# Side-chain replacements in a minibinder against FlgC

The target is the flagellar basal-body rod protein FlgC.

Target sequence: MSLLSIFEIAGSALSAQSQRMNVSASNMANADSVAGPDGQPYRARQVVFQVNPPAGQAFGQEIGGVRVAGVVEDQSPFKKIYDPKHPMADAQGYVNMPNVDPVAETVNMIAASRSYQANVEVLNTAKQLMLKTLTIGQS

Starting binder sequence: SDFEVVKEYYRAFKRRYKAESLSELTVEEIEALNINQLLALLAYTVKMLNANFSDPELHARLKRVRRNILRILREKIEEVERRHNQ

Backbone model:
């Protein structure tokens, strides 16, 4: 695997994990958004990933990076809470809350953060190897 | 595991902070936390927001804390990226 391929694979993984982090952060920021533009609570969003095809079909380049194929809304039911004093309570005293699960979002953010840090370490290693190669050639 | 570490930070925050004292966290106190601590604090803050919806002033202060956590988390991730580029 060439140094250039390492940069391309690690770079695409950083972008994908950054997008995964951003979607979970948006879900957490909207966990109490009970009234959206359509009068319904915010719906959690989820990232769909896709493995990039290997670039160039080269011999040792069968492993591609990862990209976000899309962002979709989670169709699970809104959370119902009984709070008859809530401004958005229905006639039965129930409030529909966003279907954001803070535990699940935290799990996603931990996974994205760990993958992000690992890819930064790979890029730092590749950078140091590239600098070493250039230094050897300067003699 | 990282999940167990974050769960332990969450439990520690739950023991240390109630809604009022959580709402009083300063930017400096939040900035001192590492990414795993920030993730745990974020989860706890969101839980406390939803549990205190009927107290508007407390709810508003908790929303400011959540906003600060999210901003600082973004800054720490961007800082890691910037150090890579230098």

All structures here are computed, and every effect comes from comparing predicted interfaces rather than from measurement.

## Binder helices 1 and 4

With Asp2→Glu, in binder helix 1, the predicted affinity for the target falls. Asp2 lies against the target's Arg114 and forms a salt bridge with it. Glutamate keeps the negative charge but carries it one carbon farther out, which may spoil the fit, although this design cannot be placed reliably on the target. The starting sequence remains the working design.

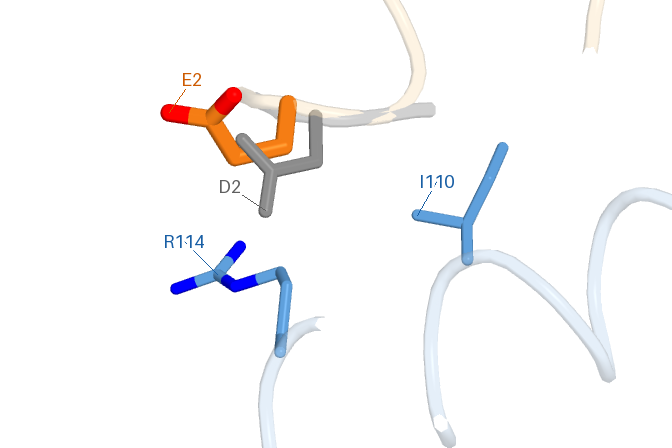
Asp2→Glu near target Ile110 and Arg114, with the old side chain in gray, the new one in orange and target residues in blue. In every panel, a dashed line is a polar contact in that particular model; a bond that most other predictions lack is treated as absent in the text.

Ala43→Gln, in helix 4, is predicted to stabilize the complex greatly. Alanine only grazes target Met28 and Thr106, whereas glutamine reaches Pro102 and Val103 and hydrogen-bonds to Thr106. Filling this space while pairing with a hydroxyl appears to outweigh the loss of a backbone hydrogen bond between binder His84 and target Lys127. Gln43 enters the working design.

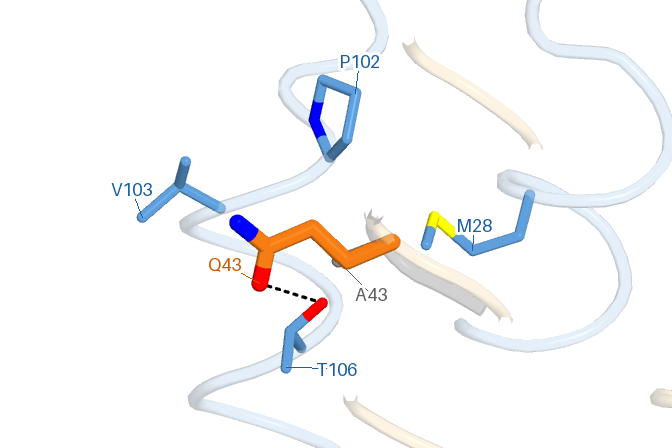
Ala43→Gln among target Met28, Pro102, Val103 and Thr106.

## Helices 4 and 5 against target Ala29 and Met109

Arg66→His, in helix 5, likely disfavors complex formation, by a large predicted margin. Arg66 hydrogen-bonds to the backbone of target Met28 and Ala29, rests on Ala29 and forms a salt bridge with Asp32. Histidine is shorter and mostly uncharged, so it probably cannot do this work, and no dependable arrangement of the complex emerges. Arg66 stays.

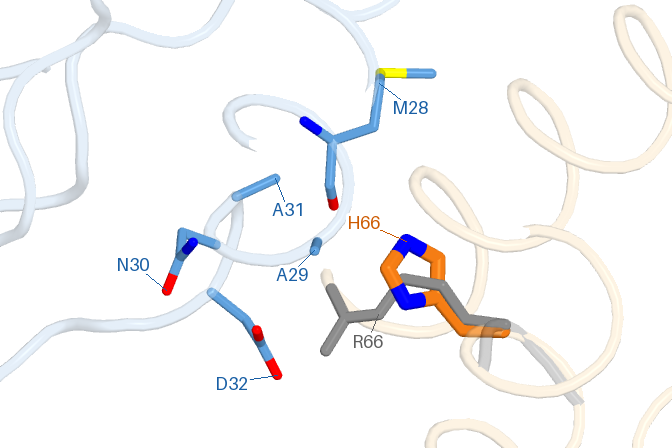
Arg66→His, overlaid on the earlier design's pose, beside target Met28 through Asp32.

With Leu39→Ala, in helix 4, the computed affinity falls sharply. Leu39 covers the hydrophobic target residues Met109 and Ile110, while alanine reaches only Ile110. Binder Phe3 also loses its contact with Ile110. Binder Leu73 and Ile77 now meet target Met109 and Ser113, respectively, but apparently cannot make up the difference, and the replacement is dropped.

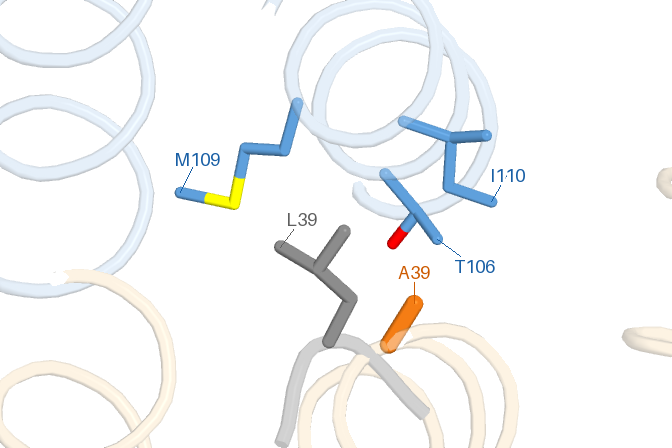
Leu39→Ala facing target Thr106, Met109 and Ile110.

Leu70→Ser, in helix 5, strongly destabilizes the modelled complex. Leu70 lies over target Ala25 and Ala29, whose small side chains leave room for a bulky nonpolar partner. Small, polar serine would probably leave that surface uncovered, though its placement is too uncertain to inspect. The working design keeps Leu70.

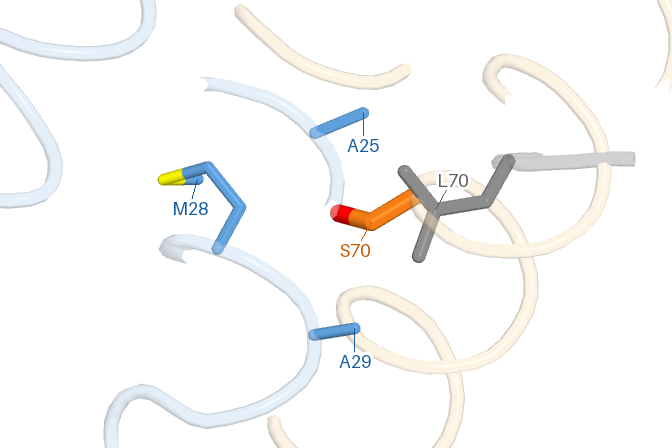
Leu70→Ser beside target Ala25, Met28 and Ala29.

Leu39→Asn is expected to disfavor complex formation strongly. Asparagine is close to leucine in size, but its amide needs hydrogen-bond partners that the side chains of target Met109 and Ile110 are poorly suited to supply. That explanation rests on chemistry alone, since the design yields no trustworthy binding geometry. It is set aside.

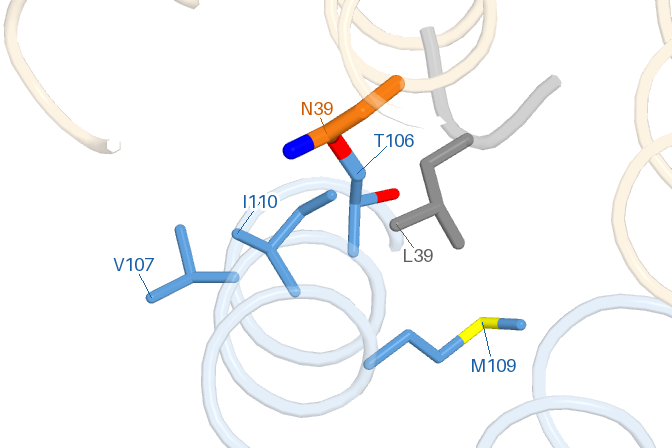
Leu39→Asn near target Thr106, Val107, Met109 and Ile110.

With Leu39→Val, the predicted affinity again drops steeply. Valine is hydrophobic, but it is shorter than leucine and branches next to the backbone, which helices tolerate less well. Its contacts cannot be assigned with confidence. Together with alanine and asparagine, it suggests that spanning target Met109 and Ile110 takes both reach and a nonpolar surface. Leu39 is retained.

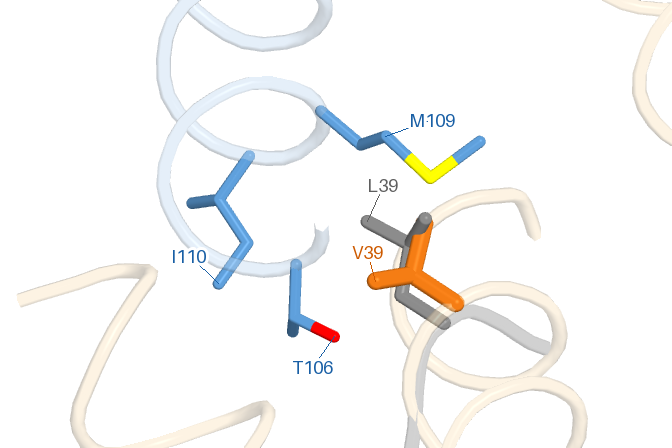
Leu39→Val opposite target Thr106, Met109 and Ile110.

The computed outcome of Arg66→Phe is a much less stable complex. Phenylalanine offers bulk, but its ring can neither donate hydrogen bonds to the backbone of target Met28 and Ala29 nor balance the charge of Asp32. This may be why the binder finds no well-defined position. The working design is unchanged.

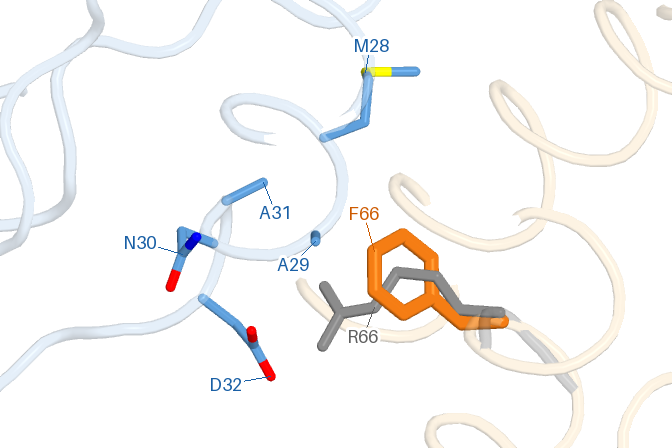
Arg66→Phe, superimposed on the earlier design's pose, with target Met28 through Asp32.

Arg66→Lys is predicted to disfavor complex formation heavily. Lysine preserves the hydrogen bonding to the target backbone, the contact with Ala29 and the salt bridge to Asp32. Elsewhere, binder His59 loses its hydrogen bond to Asp32, while binder Gln86 gains a backbone hydrogen bond with target Lys127. These shifts do not readily explain so large a loss, though arginine's broad, flat tip may organize the site better. Arginine is kept.

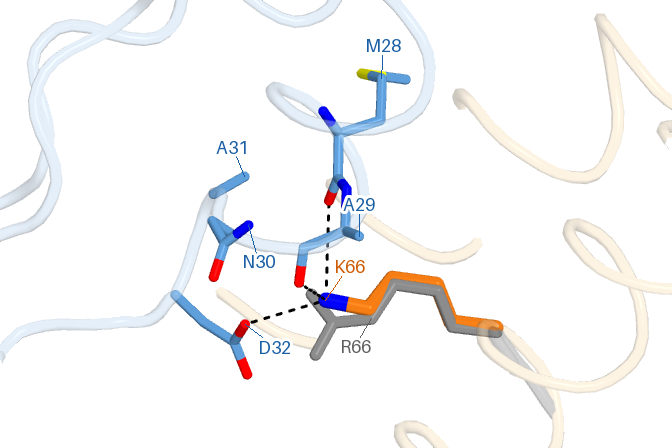
Arg66→Lys next to target Met28, Ala29 and Asp32.

## The binder's N-terminus

With Asp2→Asn, the expected affinity falls. Asparagine still leans on target Arg114, but as a neutral residue it forms no salt bridge, and a new backbone hydrogen bond between binder Gln86 and target Lys127 does not compensate. Since glutamate also fares worse, both charge and length seem to matter here. Asp2 remains.

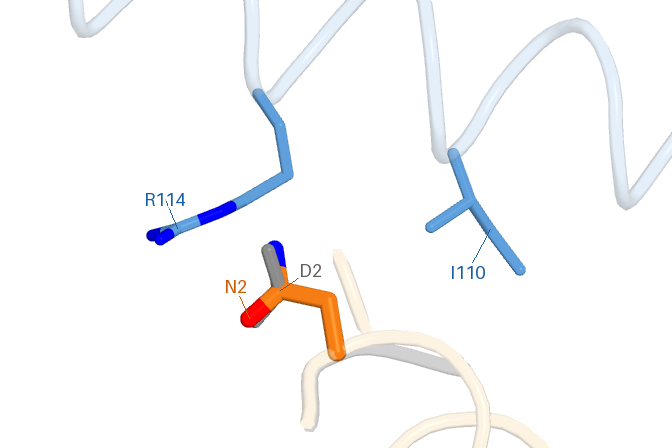
Asp2→Asn alongside target Ile110 and Arg114.

Phe3→Glu, in helix 1, stabilizes the modelled complex. Phe3 touches target Val107 and Ile110, and glutamate keeps only Val107, so the contacts do not account for the gain. A negative charge often suits the first turn of a helix, which is one possible reason. Glu3 joins Gln43 in the working design.

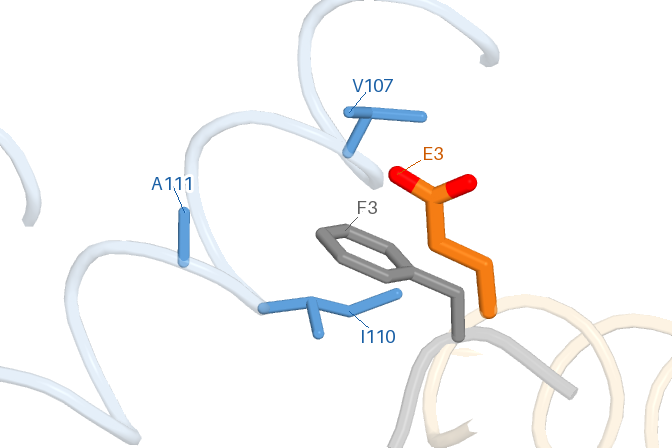
Phe3→Glu near target Val107, Ile110 and Ala111.

## The C-terminal part of helix 5

Ile77→Met likely favors complex formation, according to the prediction. Isoleucine sits against target Met21 and Tyr116, while methionine keeps Tyr116 and trades Met21 for Ser113. Its longer, unbranched chain may settle more easily along that target helix. Met77 is carried forward.

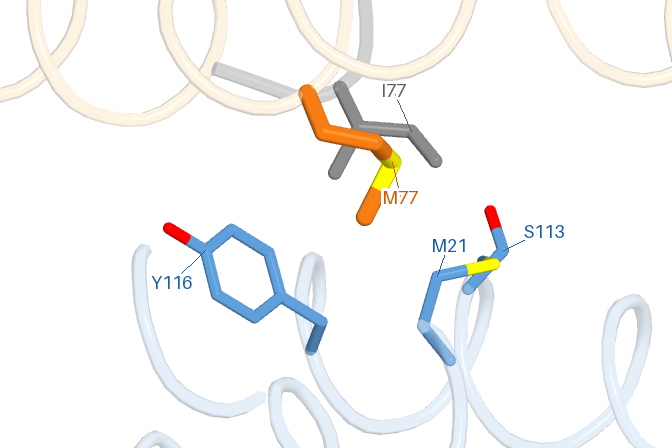
Ile77→Met among target Met21, Ser113 and Tyr116.

With His84→Ala, the predicted affinity stays about where it was. His84, near the tip of helix 5, touches target Val120, Glu121 and Asn124, whereas alanine meets only Val120. The lost contacts seem to contribute little, so a visible contact need not be an important one. With no clear gain, the working design keeps His84.

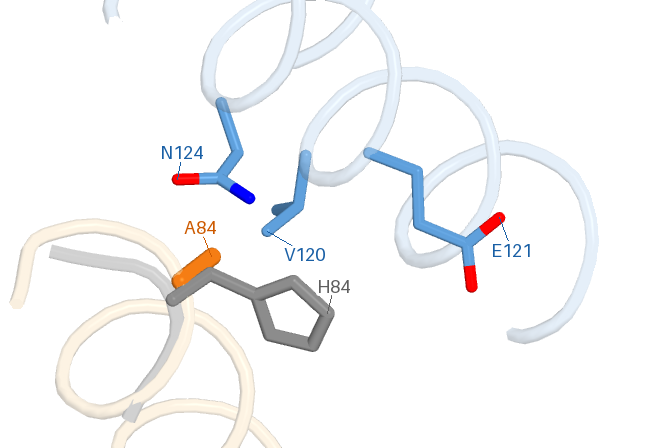
His84→Ala beside target Val120, Glu121 and Asn124.

## The loop and its flanking helices

Asn50→Arg, in helix 4, leaves the computed stability of the complex essentially unchanged. Asn50 only skims target Ala31, Asp32 and Met97. Arginine presses against target Ala31, Met97 and Pro102 and hydrogen-bonds to the backbone of Ala31, Pro98 and Val100. The cost of immobilizing a long, charged side chain and stripping away its water may cancel these additions. The replacement is not adopted.

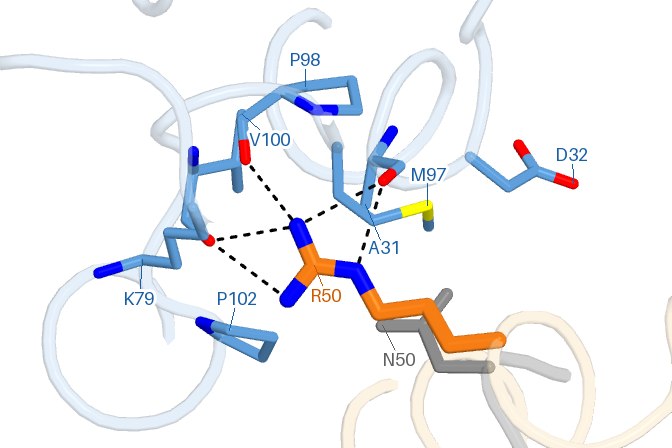
Asn50→Arg with target residues including Ala31, Met97, Pro98, Val100 and Pro102.

Phe53→Met, in the loop between helices 4 and 5, is expected to make complex formation far less favorable. The ring of Phe53 nestles against target Asp32, His86 and Met97, while methionine holds no lasting contact, perhaps because it lacks a rigid, flat face. Helix 5 is affected too: binder Met77 loses target Ser113 and binder His84 loses target Asn124, although binder Val80 gains target Tyr116. Phe53 stays.

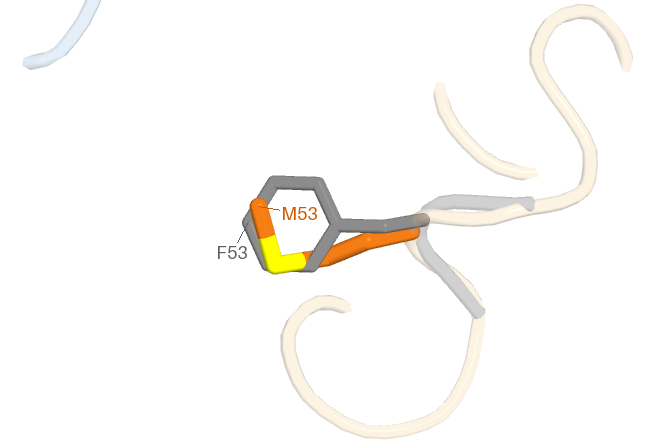
Phe53→Met, with the old binder laid onto the new pose and no target residue near enough to draw.

With Asn50→Ile, the modelled affinity holds roughly steady. Isoleucine exchanges asparagine's glancing contacts for nonpolar packing against target Met97. Neither this nor arginine makes a clear difference, which suggests that position 50 bears little of the load. The working design retains Asn50.

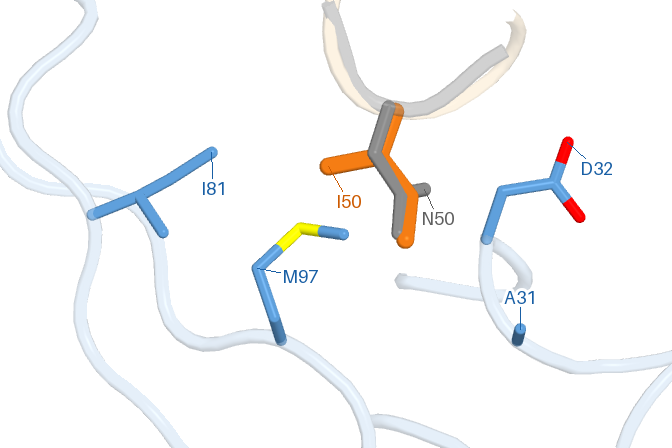
Asn50→Ile near target Ala31, Asp32, Ile81 and Met97.

The predicted outcome of Met77→Leu, in helix 5, is a complex about as stable as before. Leucine gives up target Ser113 and Tyr116 and rests on Met21 instead. Unlike isoleucine, neither leucine nor methionine branches next to the backbone, so suiting the helix may matter more than any particular partner. Met77 remains.

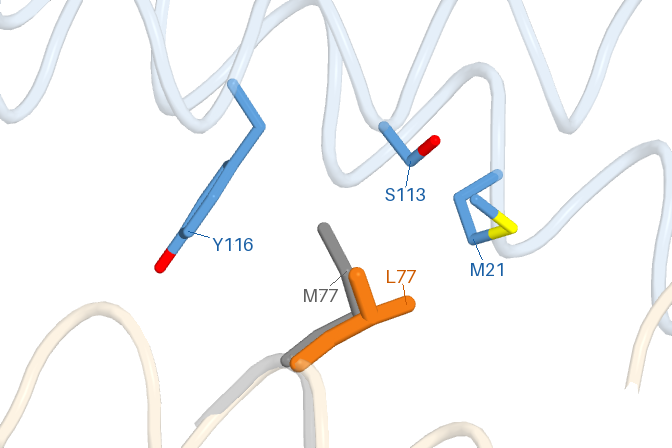
Met77→Leu facing target Met21, Ser113 and Tyr116.

Gln43→Ala, which restores the starting residue in helix 4, is predicted to disfavor complex formation greatly. Glutamine lies against target Val103 and Thr106 and hydrogen-bonds to Thr106, while alanine merely brushes Met28, Pro102 and Thr106. Binder Val80 also loses target Val120. Glutamine's advantage thus persists alongside Glu3 and Met77, and it is kept.

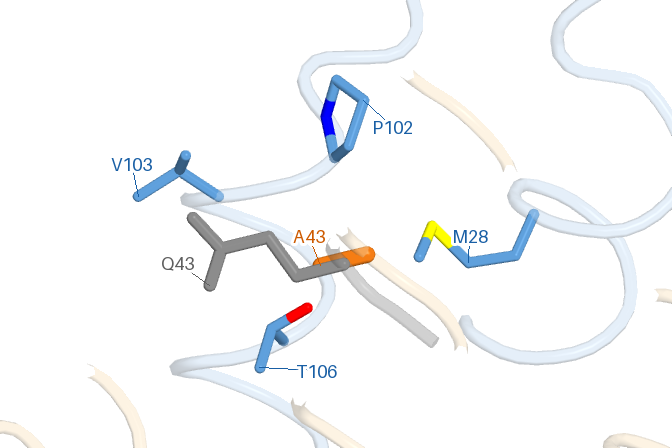
Gln43→Ala among target Met28, Pro102, Val103 and Thr106.

## The whole interface

The best design combines Phe3→Glu, Ala43→Gln and Ile77→Met. Its interface is modelled with confidence, and it is predicted to bind far better than the starting binder.

Best sequence: SDEEVVKEYYRAFKRRYKAESLSELTVEEIEALNINQLLALLQYTVKMLNANFSDPELHARLKRVRRNILRILREKMEEVERRHNQ

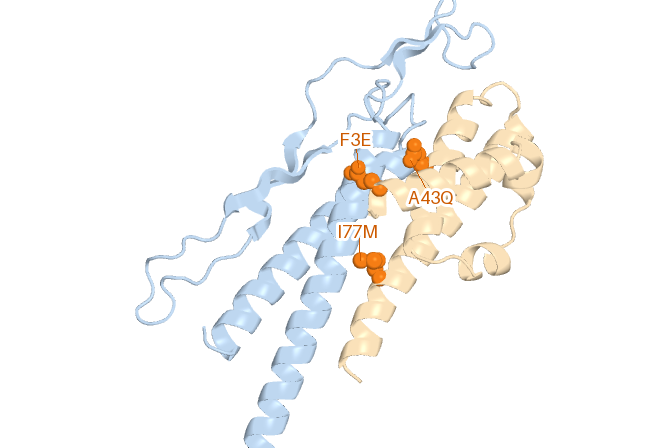
The whole final complex, with the target in pale blue, the binder in pale orange and the side chains that differ from the start as orange spheres.

Against FlgC, the predictions favor well-fitted nonpolar side chains combined with specific polar anchors. They favor leucine at binder position 39 across target Met109 and Ile110, leucine at 70 over target Ala25 and Ala29, and phenylalanine at 53 against target Asp32, His86 and Met97. The polar anchors are binder Gln43, which reaches target Thr106, and binder Arg66, which engages target Asp32 and the backbone of Met28 and Ala29. More moderate preferences in the binder are for aspartate at 2 beside target Arg114, glutamate over phenylalanine at 3, and methionine or leucine at 77.

The predictions argue against smaller or polar residues in place of those leucines, against removing the ring at 53 or shortening Gln43, and against even a conservative lysine at 66. Binder positions 50 and 84 tolerate the replacements tried, and gaining or losing contacts there makes little predicted difference.